The target is an exported protein from Enterobacterales.

Target sequence: MKKILIAAAMLAGMSVSTSLWAADCANPSASAEVDSCAKQGKEATEQALNKAWSEAKGRITTTYKADDKLQKEYQQNLVDSQRGWLKYRDSQCKMQAFLAEEGTTAHDTLTNNCISDIDKQRIEQLKLIPYQ

Starting minibinder, 94 residues: MKEVMKALKEKNPKLYDDIMAMAVTYLRRKGYSKDYAYKYLRENPEDVVKIFAELLRKLDEKKFKIIGAYLMEFLKFMGLDVTDEELRKMLGIN

Computed backbone of the complex, before any changes:
Amino acid sequence: MKKILIAAAMLAGMSVSTSLWAADCANPSASAEVDSCAKQGKEATEQALNKAWSEAKGRITTTYKADDKLQKEYQQNLVDSQRGWLKYRDSQCKMQAFLAEEGTTAHDTLTNNCISDIDKQRIEQLKLIPYQ
Amino acid sequence: MKEVMKALKEKNPKLYDDIMAMAVTYLRRKGYSKDYAYKYLRENPEDVVKIFAELLRKLDEKKFKIIGAYLMEFLKFMGLDVTDEELRKMLGIN
């Protein structure tokens, strides 16, 4: 009587929400799935980027707690670097989306895919701050 | 064949818009006007497929998966059920 929990269809905890959509994003079979996965991927990396940003600021505060001047200087440099990086990312992704006319879902999908990829790289850089 | 694009626009306007957005952009890069490119491609859906084939041969893996899904869905609308593996083989891509 294994997996009586199977009978519970309580696979709900597993089957209901996440596994289907995660599997679809690995091998999307239709343009609507491709579009949804690009949007979801970008939203996920934006959340992870914001988290990595907040955590990097926290580590700077802790690392330089004994020297307020150095702490403020490091924080300002981080802010300036992030602004420059955002400009780079947004412009780069505009170029990559040139494959499709503006105002179309295909253009947005190309943009979102590009943003997600560039966000992943920045997240890893932020995780190293202030140790690199 | 020209009725295919009319039927696509009526039955799946999102796919029509996206397919045309990419195929028209390709022709605009070759020097054609936007209006001419739309008119030509509405009447020549087989050239839409040829344009996508050329694009897909030049794209990196991530963009191939994205744009390839659009093409396969368009081909399916036209009655051609091609898998990703079959498409890659036809294009000479690994």

All structures and outcomes here are computed rather than measured, with each effect derived by comparing predicted interfaces.

Is the binder mutation D18Q predicted to leave binding intact?

Result: No, it impairs predicted binding. Asp18, in binder helix 2, rests against target Thr105 and Ala106 and hydrogen-bonds to their backbone, despite the like charge of target Asp35 nearby. Glutamine removes that charge but is longer, and the variant cannot be placed reliably on the target, so its contacts are unknown. The starting design remains the parent sequence, which is replaced only when a variant improves on it.

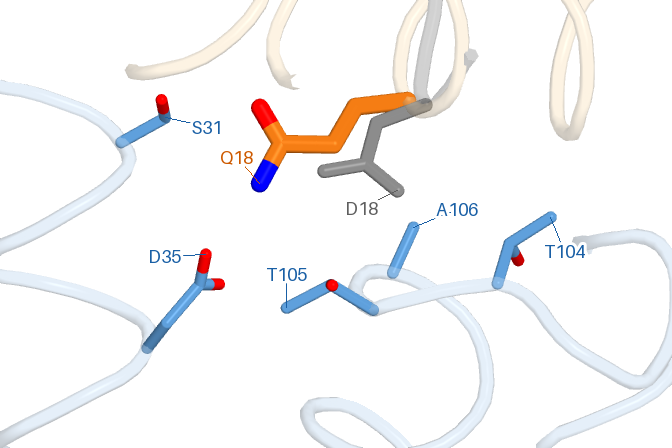
D18Q laid onto the parent's pose, with the old side chain in gray, the new one in orange, and target Ser31, Asp35, Thr104, Thr105 and Ala106 in blue. Dashes in these pictures mark polar contacts in a single prediction; the text follows the consensus of the predictions, so the two can differ.

How is D17S expected to change binding?

Result: It leaves predicted binding about as is. Aspartate and serine alike only graze target Thr104 from this helix 2 position. Elsewhere, target Glu101 loses its bonds to binder Thr25 and Arg28 and gains a hydrogen bond from binder Tyr38, with no evident net effect.

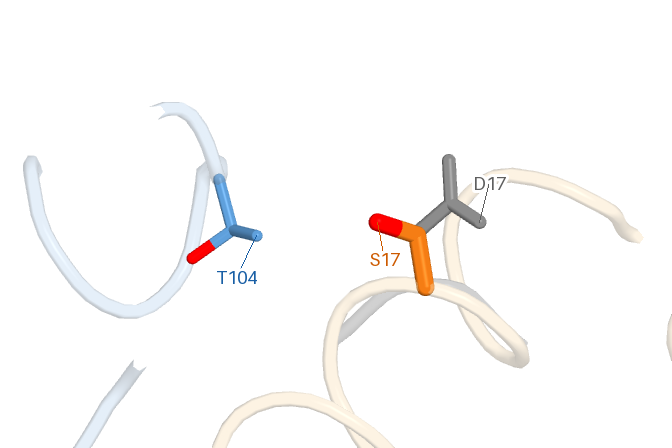
D17S beside target Thr104.

Is the D18I variant predicted to be a stronger binder?

Result: No, it is modelled as a weaker one, and no dependable pose emerges. Isoleucine's branched, nonpolar side chain may fit poorly where aspartate meets the backbone of target Thr105 and Ala106.

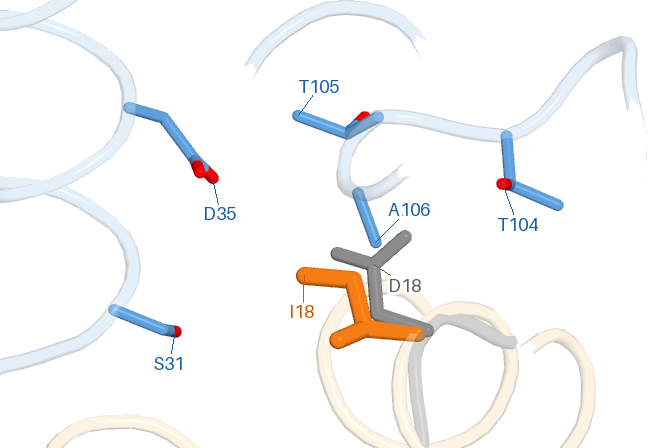
D18I laid onto the parent's pose, near target Asp35, Thr105 and Ala106.

Is D18S a predicted gain-of-affinity mutation?

Result: No, computed affinity is about unchanged. Serine gives up the hydrogen bonds to target Thr105 and Ala106 and only brushes them, while binder Lys14 loses its salt bridge to target Asp35. Those bonds therefore seem dispensable here, which suggests that glutamine and isoleucine suffer from their size or shape.

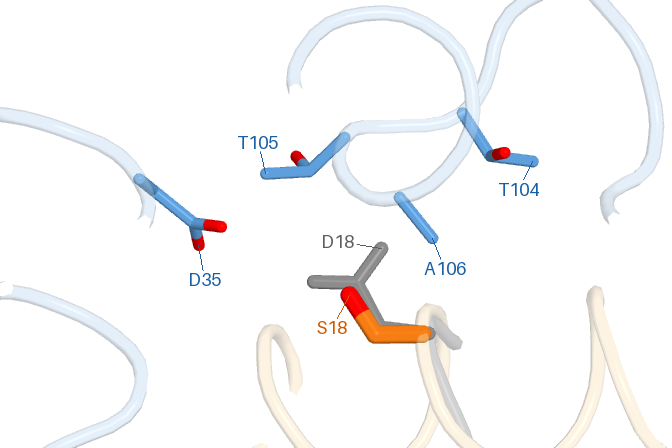
D18S with target Asp35, Thr104, Thr105 and Ala106.

Is the T25R variant expected to bind worse than the parent sequence?

Result: No, it is predicted to bind better. Thr25, in binder helix 2, touches target Leu99 and hydrogen-bonds to target Glu101. Arginine lies along target Leu99, Ala100 and Glu101, forms a salt bridge with the last, and hydrogen-bonds to the backbone of target Phe98. Reaching more of this stretch may account for the gain. T25R is carried forward.

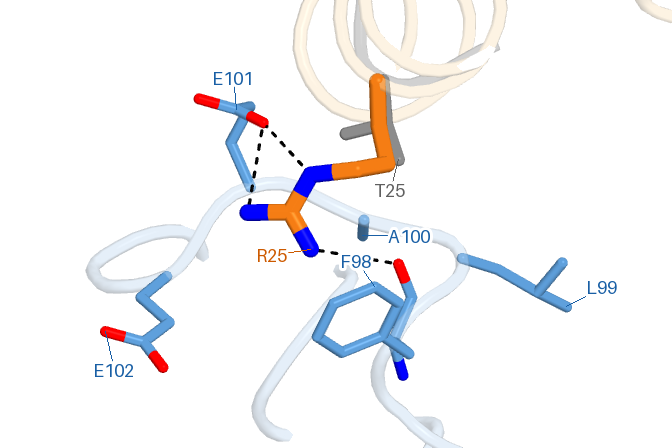
T25R with target Phe98 through Glu102.

Does E73Q leave modelled binding intact?

Result: No, it is predicted to impair binding. Glu73, in binder helix 5, hydrogen-bonds to both the side chain and the backbone of target Ser31. Glutamine loses both bonds and leans on target Ala30 instead. A charged carboxylate is probably a better acceptor here than a neutral amide.

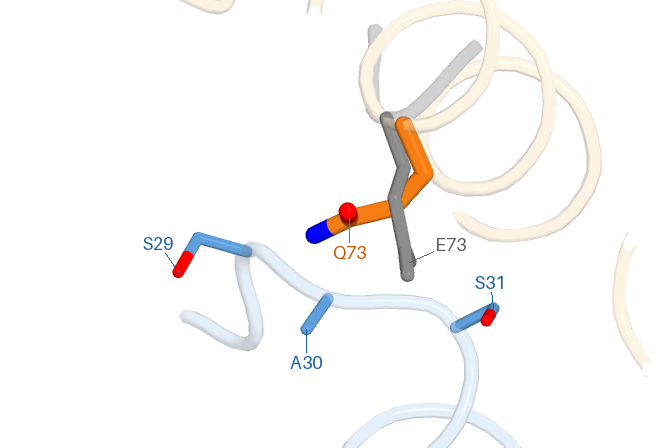
E73Q with target Ser29, Ala30 and Ser31.

How do A21M, R28V and K62Y together change predicted binding?

Result: They erode predicted binding severely. In binder helix 2, Met21 still touches target Glu101 and Thr104 but lacks alanine's backbone hydrogen bond to Glu101, and Val28 gives up arginine's salt bridge to the same residue. Binder Arg25 loses its bridge there too. In helix 5, Tyr62 contacts target Asn113 and Asp117 without lysine's salt bridge to Asp117. Lost charge pairing is a plausible cause, but no single mutation can be blamed.

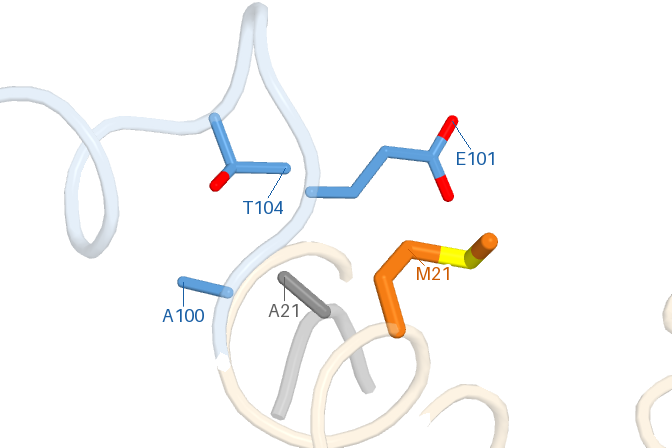
A21M with target Ala100, Glu101 and Thr104.

Is the variant with I66S, I67M and Y70L expected to be a stronger binder?

Result: No, it is predicted to be far weaker. All three positions lie in binder helix 5. In the parent, Ile66 sits against target Val34 and Asn113, Ile67 skims target Leu110, and Tyr70 covers target Ser31 and Ala106 while hydrogen-bonding to target Asp35. The variant has no reliable pose. This face of the helix appears important, though the three effects cannot be separated.

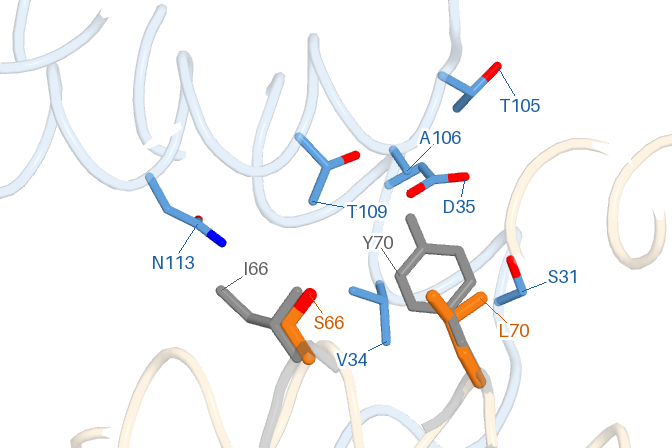
Y70L and I66S with target Ser31, Val34, Asp35, Ala106 and Asn113.

Do M5F, A21G and M22I together bring a predicted gain in affinity?

Result: Yes, computed affinity improves. Binder position 5, in helix 1, makes no lasting target contact before or after. In helix 2, Gly21 keeps the backbone hydrogen bond to target Glu101 while shedding alanine's packing, and Ile22 reaches target Ala106 as well as Ala100. Binder Leu59 and Lys63 also gain contact with target Leu99, and Lys63 hydrogen-bonds to target Gln96. The binder may settle more snugly, but the credit belongs to the set. All three are carried forward.

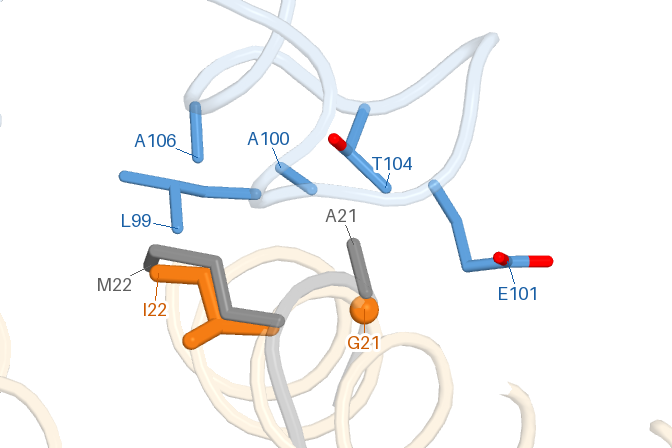
A21G and M22I with target Leu99, Ala100, Glu101, Thr104 and Ala106.

Is the R25W variant expected to bind worse than the parent sequence?

Result: Yes, its predicted binding is far worse. Tryptophan keeps the hydrogen bond to the backbone of target Phe98 and lies against target Phe98, Leu99 and Ala100, but it loses contact with target Glu101, and the binder shifts position. The rigid, bulky ring may not fit the parent's arrangement.

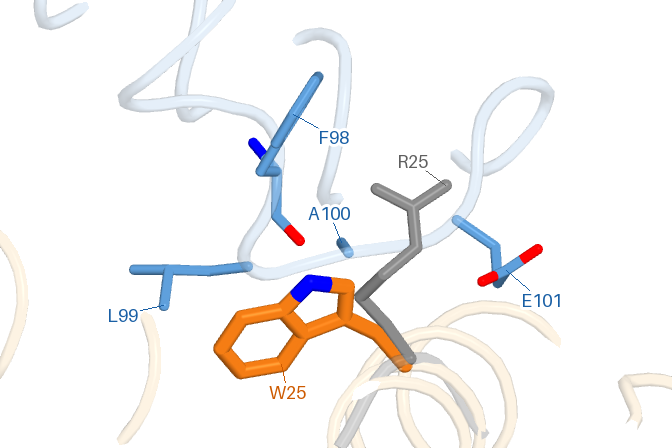
R25W with target Phe98 through Glu101.

Does R25K leave modelled binding intact?

Result: Yes, predicted binding is essentially untouched. Lysine lacks arginine's salt bridge to target Glu101, but runs along the same stretch and hydrogen-bonds to the backbone of target Phe98 and Ala100. A flexible chain seems to be accommodated with or without that bridge. The parent keeps Arg25.

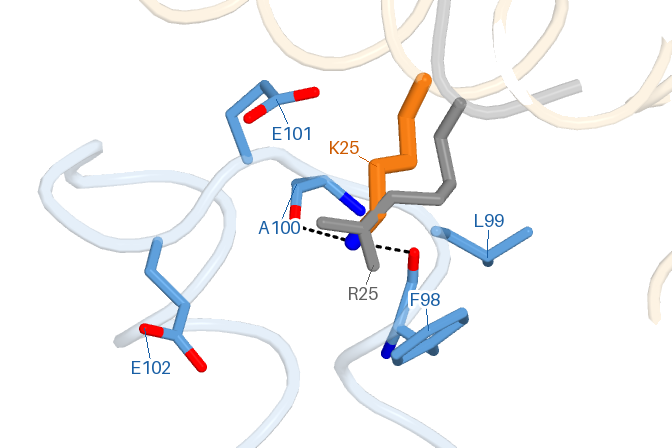
R25K with target Phe98 through Glu102.

Briefly, how is E73D expected to change binding?

Result: It boosts predicted binding. Aspartate preserves both of glutamate's hydrogen bonds to target Ser31, and binder Ala69 now touches that serine too. Read alongside E73Q, this suggests that the site favors a carboxylate, and that a shorter one lets helix 5 sit closer. E73D is carried forward.

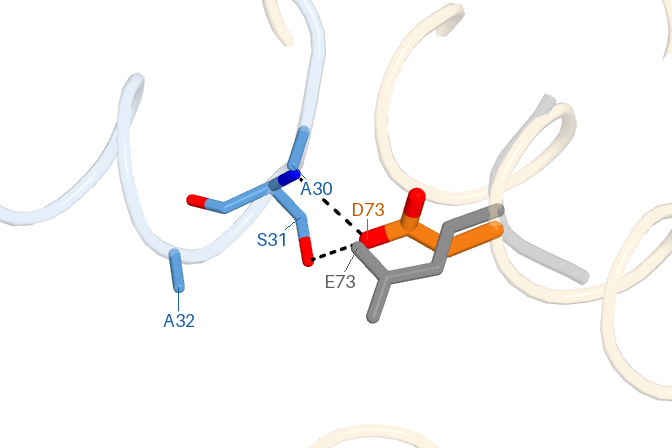
E73D with target Ala30, Ser31 and Ala32.

Is the K34R variant predicted to be a stronger binder?

Result: No, it is expected to bind about as well. From binder helix 3, either side chain forms a salt bridge with target Glu101, so exchanging one positive group for another changes little. The parent keeps Lys34.

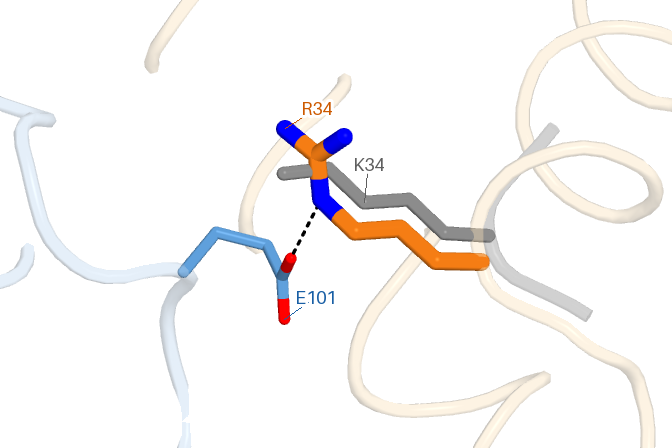
K34R beside target Glu101.

Is I67R a predicted gain-of-affinity mutation?

Result: No, it sharply reduces computed affinity. Binder Ile67 nestles against target Leu110, whereas arginine contacts target Leu99 instead. Binder Lys63 and Ile66 also lose touch with Leu110, and binder Lys62 loses its packing against target Asp117. A long, charged side chain probably disrupts the hydrophobic seat of helix 5.

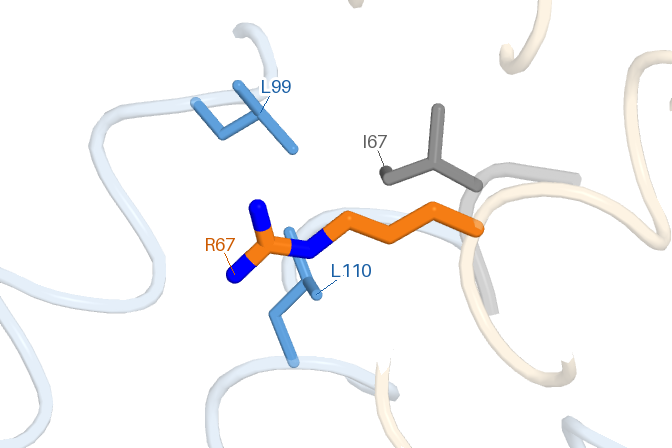
I67R with target Leu99 and Leu110.

Is the G21N variant expected to bind worse than the parent sequence?

Result: Yes, it is predicted to bind worse. Asparagine adds contact with target Glu101 and Thr104 but forfeits glycine's backbone hydrogen bond to Glu101. Alanine also makes that bond and the methionine variant lacks it, so the two backbones probably need a very small residue here to meet.

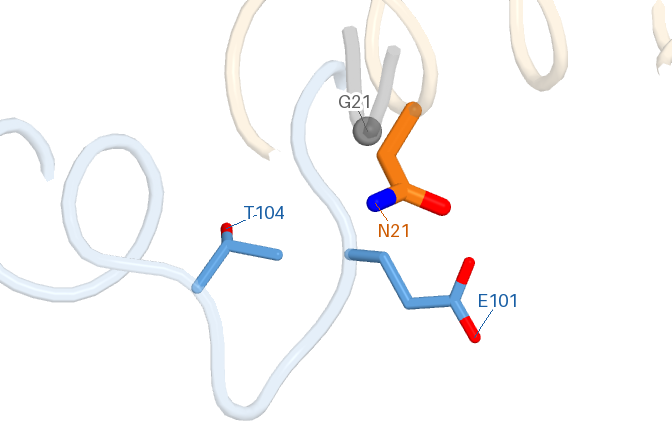
G21N with target Glu101 and Thr104.

Does R25A leave modelled binding intact?

Result: Yes, and predicted binding improves. Alanine touches only target Ala100, giving up arginine's salt bridge to target Glu101 and its hydrogen bond to the backbone of target Phe98. However, binder Arg29 now bonds to that backbone. A small residue may let this neighbor take over, though the contacts do not fully explain the gain. Position 25 evidently need not be charged. R25A is carried forward.

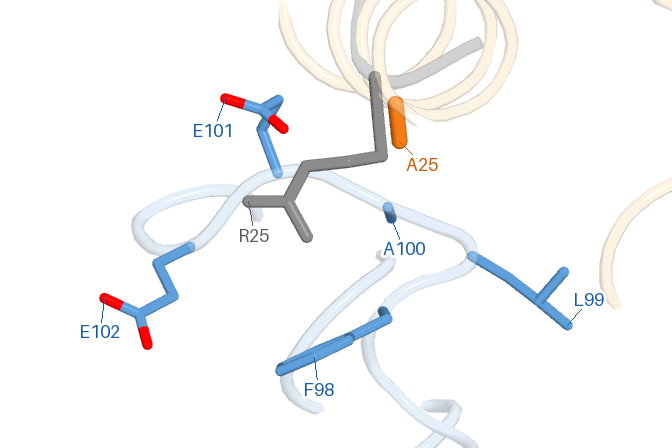
R25A with target Phe98 through Glu102.

How is D18Q expected to change binding in the current parent sequence?

Result: It greatly erodes predicted binding. Glutamine hydrogen-bonds to target Ser31 and Asp35, leaving aspartate's place against target Thr105 and Ala106. Binder Asp17 picks up bonds to Thr105, but binder Lys14, Leu59 and Ile66 lose their packing against target Thr105, Leu99 and Leu110, respectively. The longer side chain may unsettle the wider interface at a cost that new hydrogen bonds do not repay.

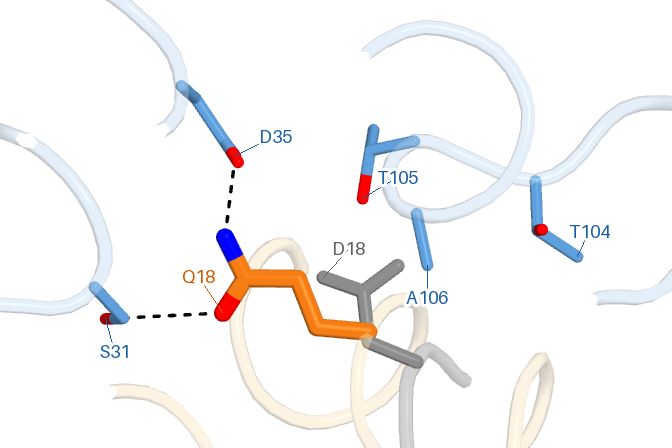
D18Q with target Ser31, Asp35, Thr104, Thr105 and Ala106.

Is the D84F variant predicted to be a stronger binder?

Result: No, it is modelled to bind about as well. Asp84, in binder helix 6, has no consistent target contact. Phenylalanine reaches Ser29 in a target loop, but this seemingly peripheral contact brings no clear benefit, and the parent keeps Asp84.

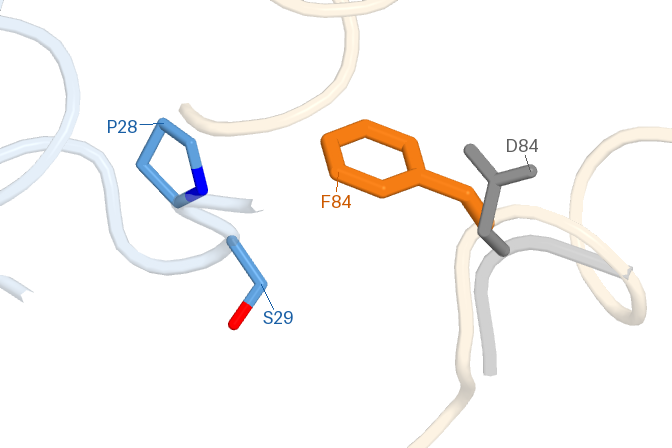
D84F with target Pro28 and Ser29.

The best design overall is the R25A variant, which differs from the start by M5F, A21G, M22I, T25A and E73D. Its interface is modelled with confidence, and its predicted binding is far better than that of the starting design.

Final sequence: MKEVFKALKEKNPKLYDDIMGIAVAYLRRKGYSKDYAYKYLRENPEDVVKIFAELLRKLDEKKFKIIGAYLMDFLKFMGLDVTDEELRKMLGIN

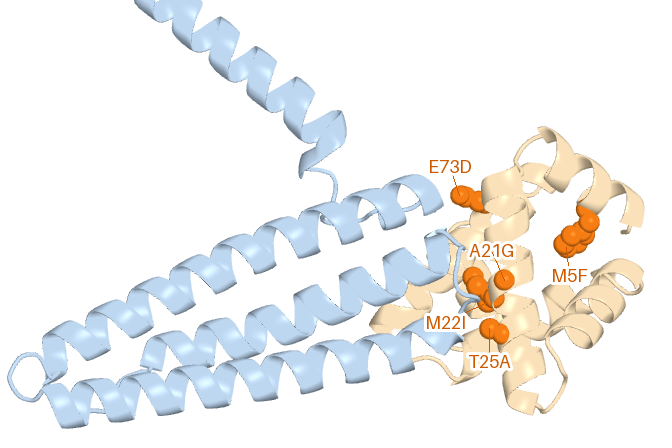
The whole final complex, with the target in pale blue, the binder in pale orange, and side chains that differ from the start as orange spheres.

The predictions favor an interface carried by binder helices 2 and 5. On helix 2, they favor compact residues facing the target from Leu99 to Ala106: aspartate or serine at 18, glycine at 21 for the backbone bond to target Glu101, and alanine at 25, ahead of arginine or lysine. Binder Ile22 supplies nonpolar packing, Arg28 pairs with target Glu101, and Arg29 reaches the backbone of target Phe98, although their separate contributions are untested.

On helix 5, the predictions favor hydrophobic Ile67 against target Leu110 and a short carboxylate, Asp73, at target Ser31. The best design also keeps Lys62 paired with target Asp117, Ile66 against target Val34, and Tyr70 bonded to target Asp35, each tested only in combination.

The predictions disfavor glutamine or isoleucine at binder position 18, larger side chains at 21, tryptophan at 25, arginine at 67 and a neutral amide at 73. They also argue against removing several salt bridges, or much of the packing face of helix 5, at once.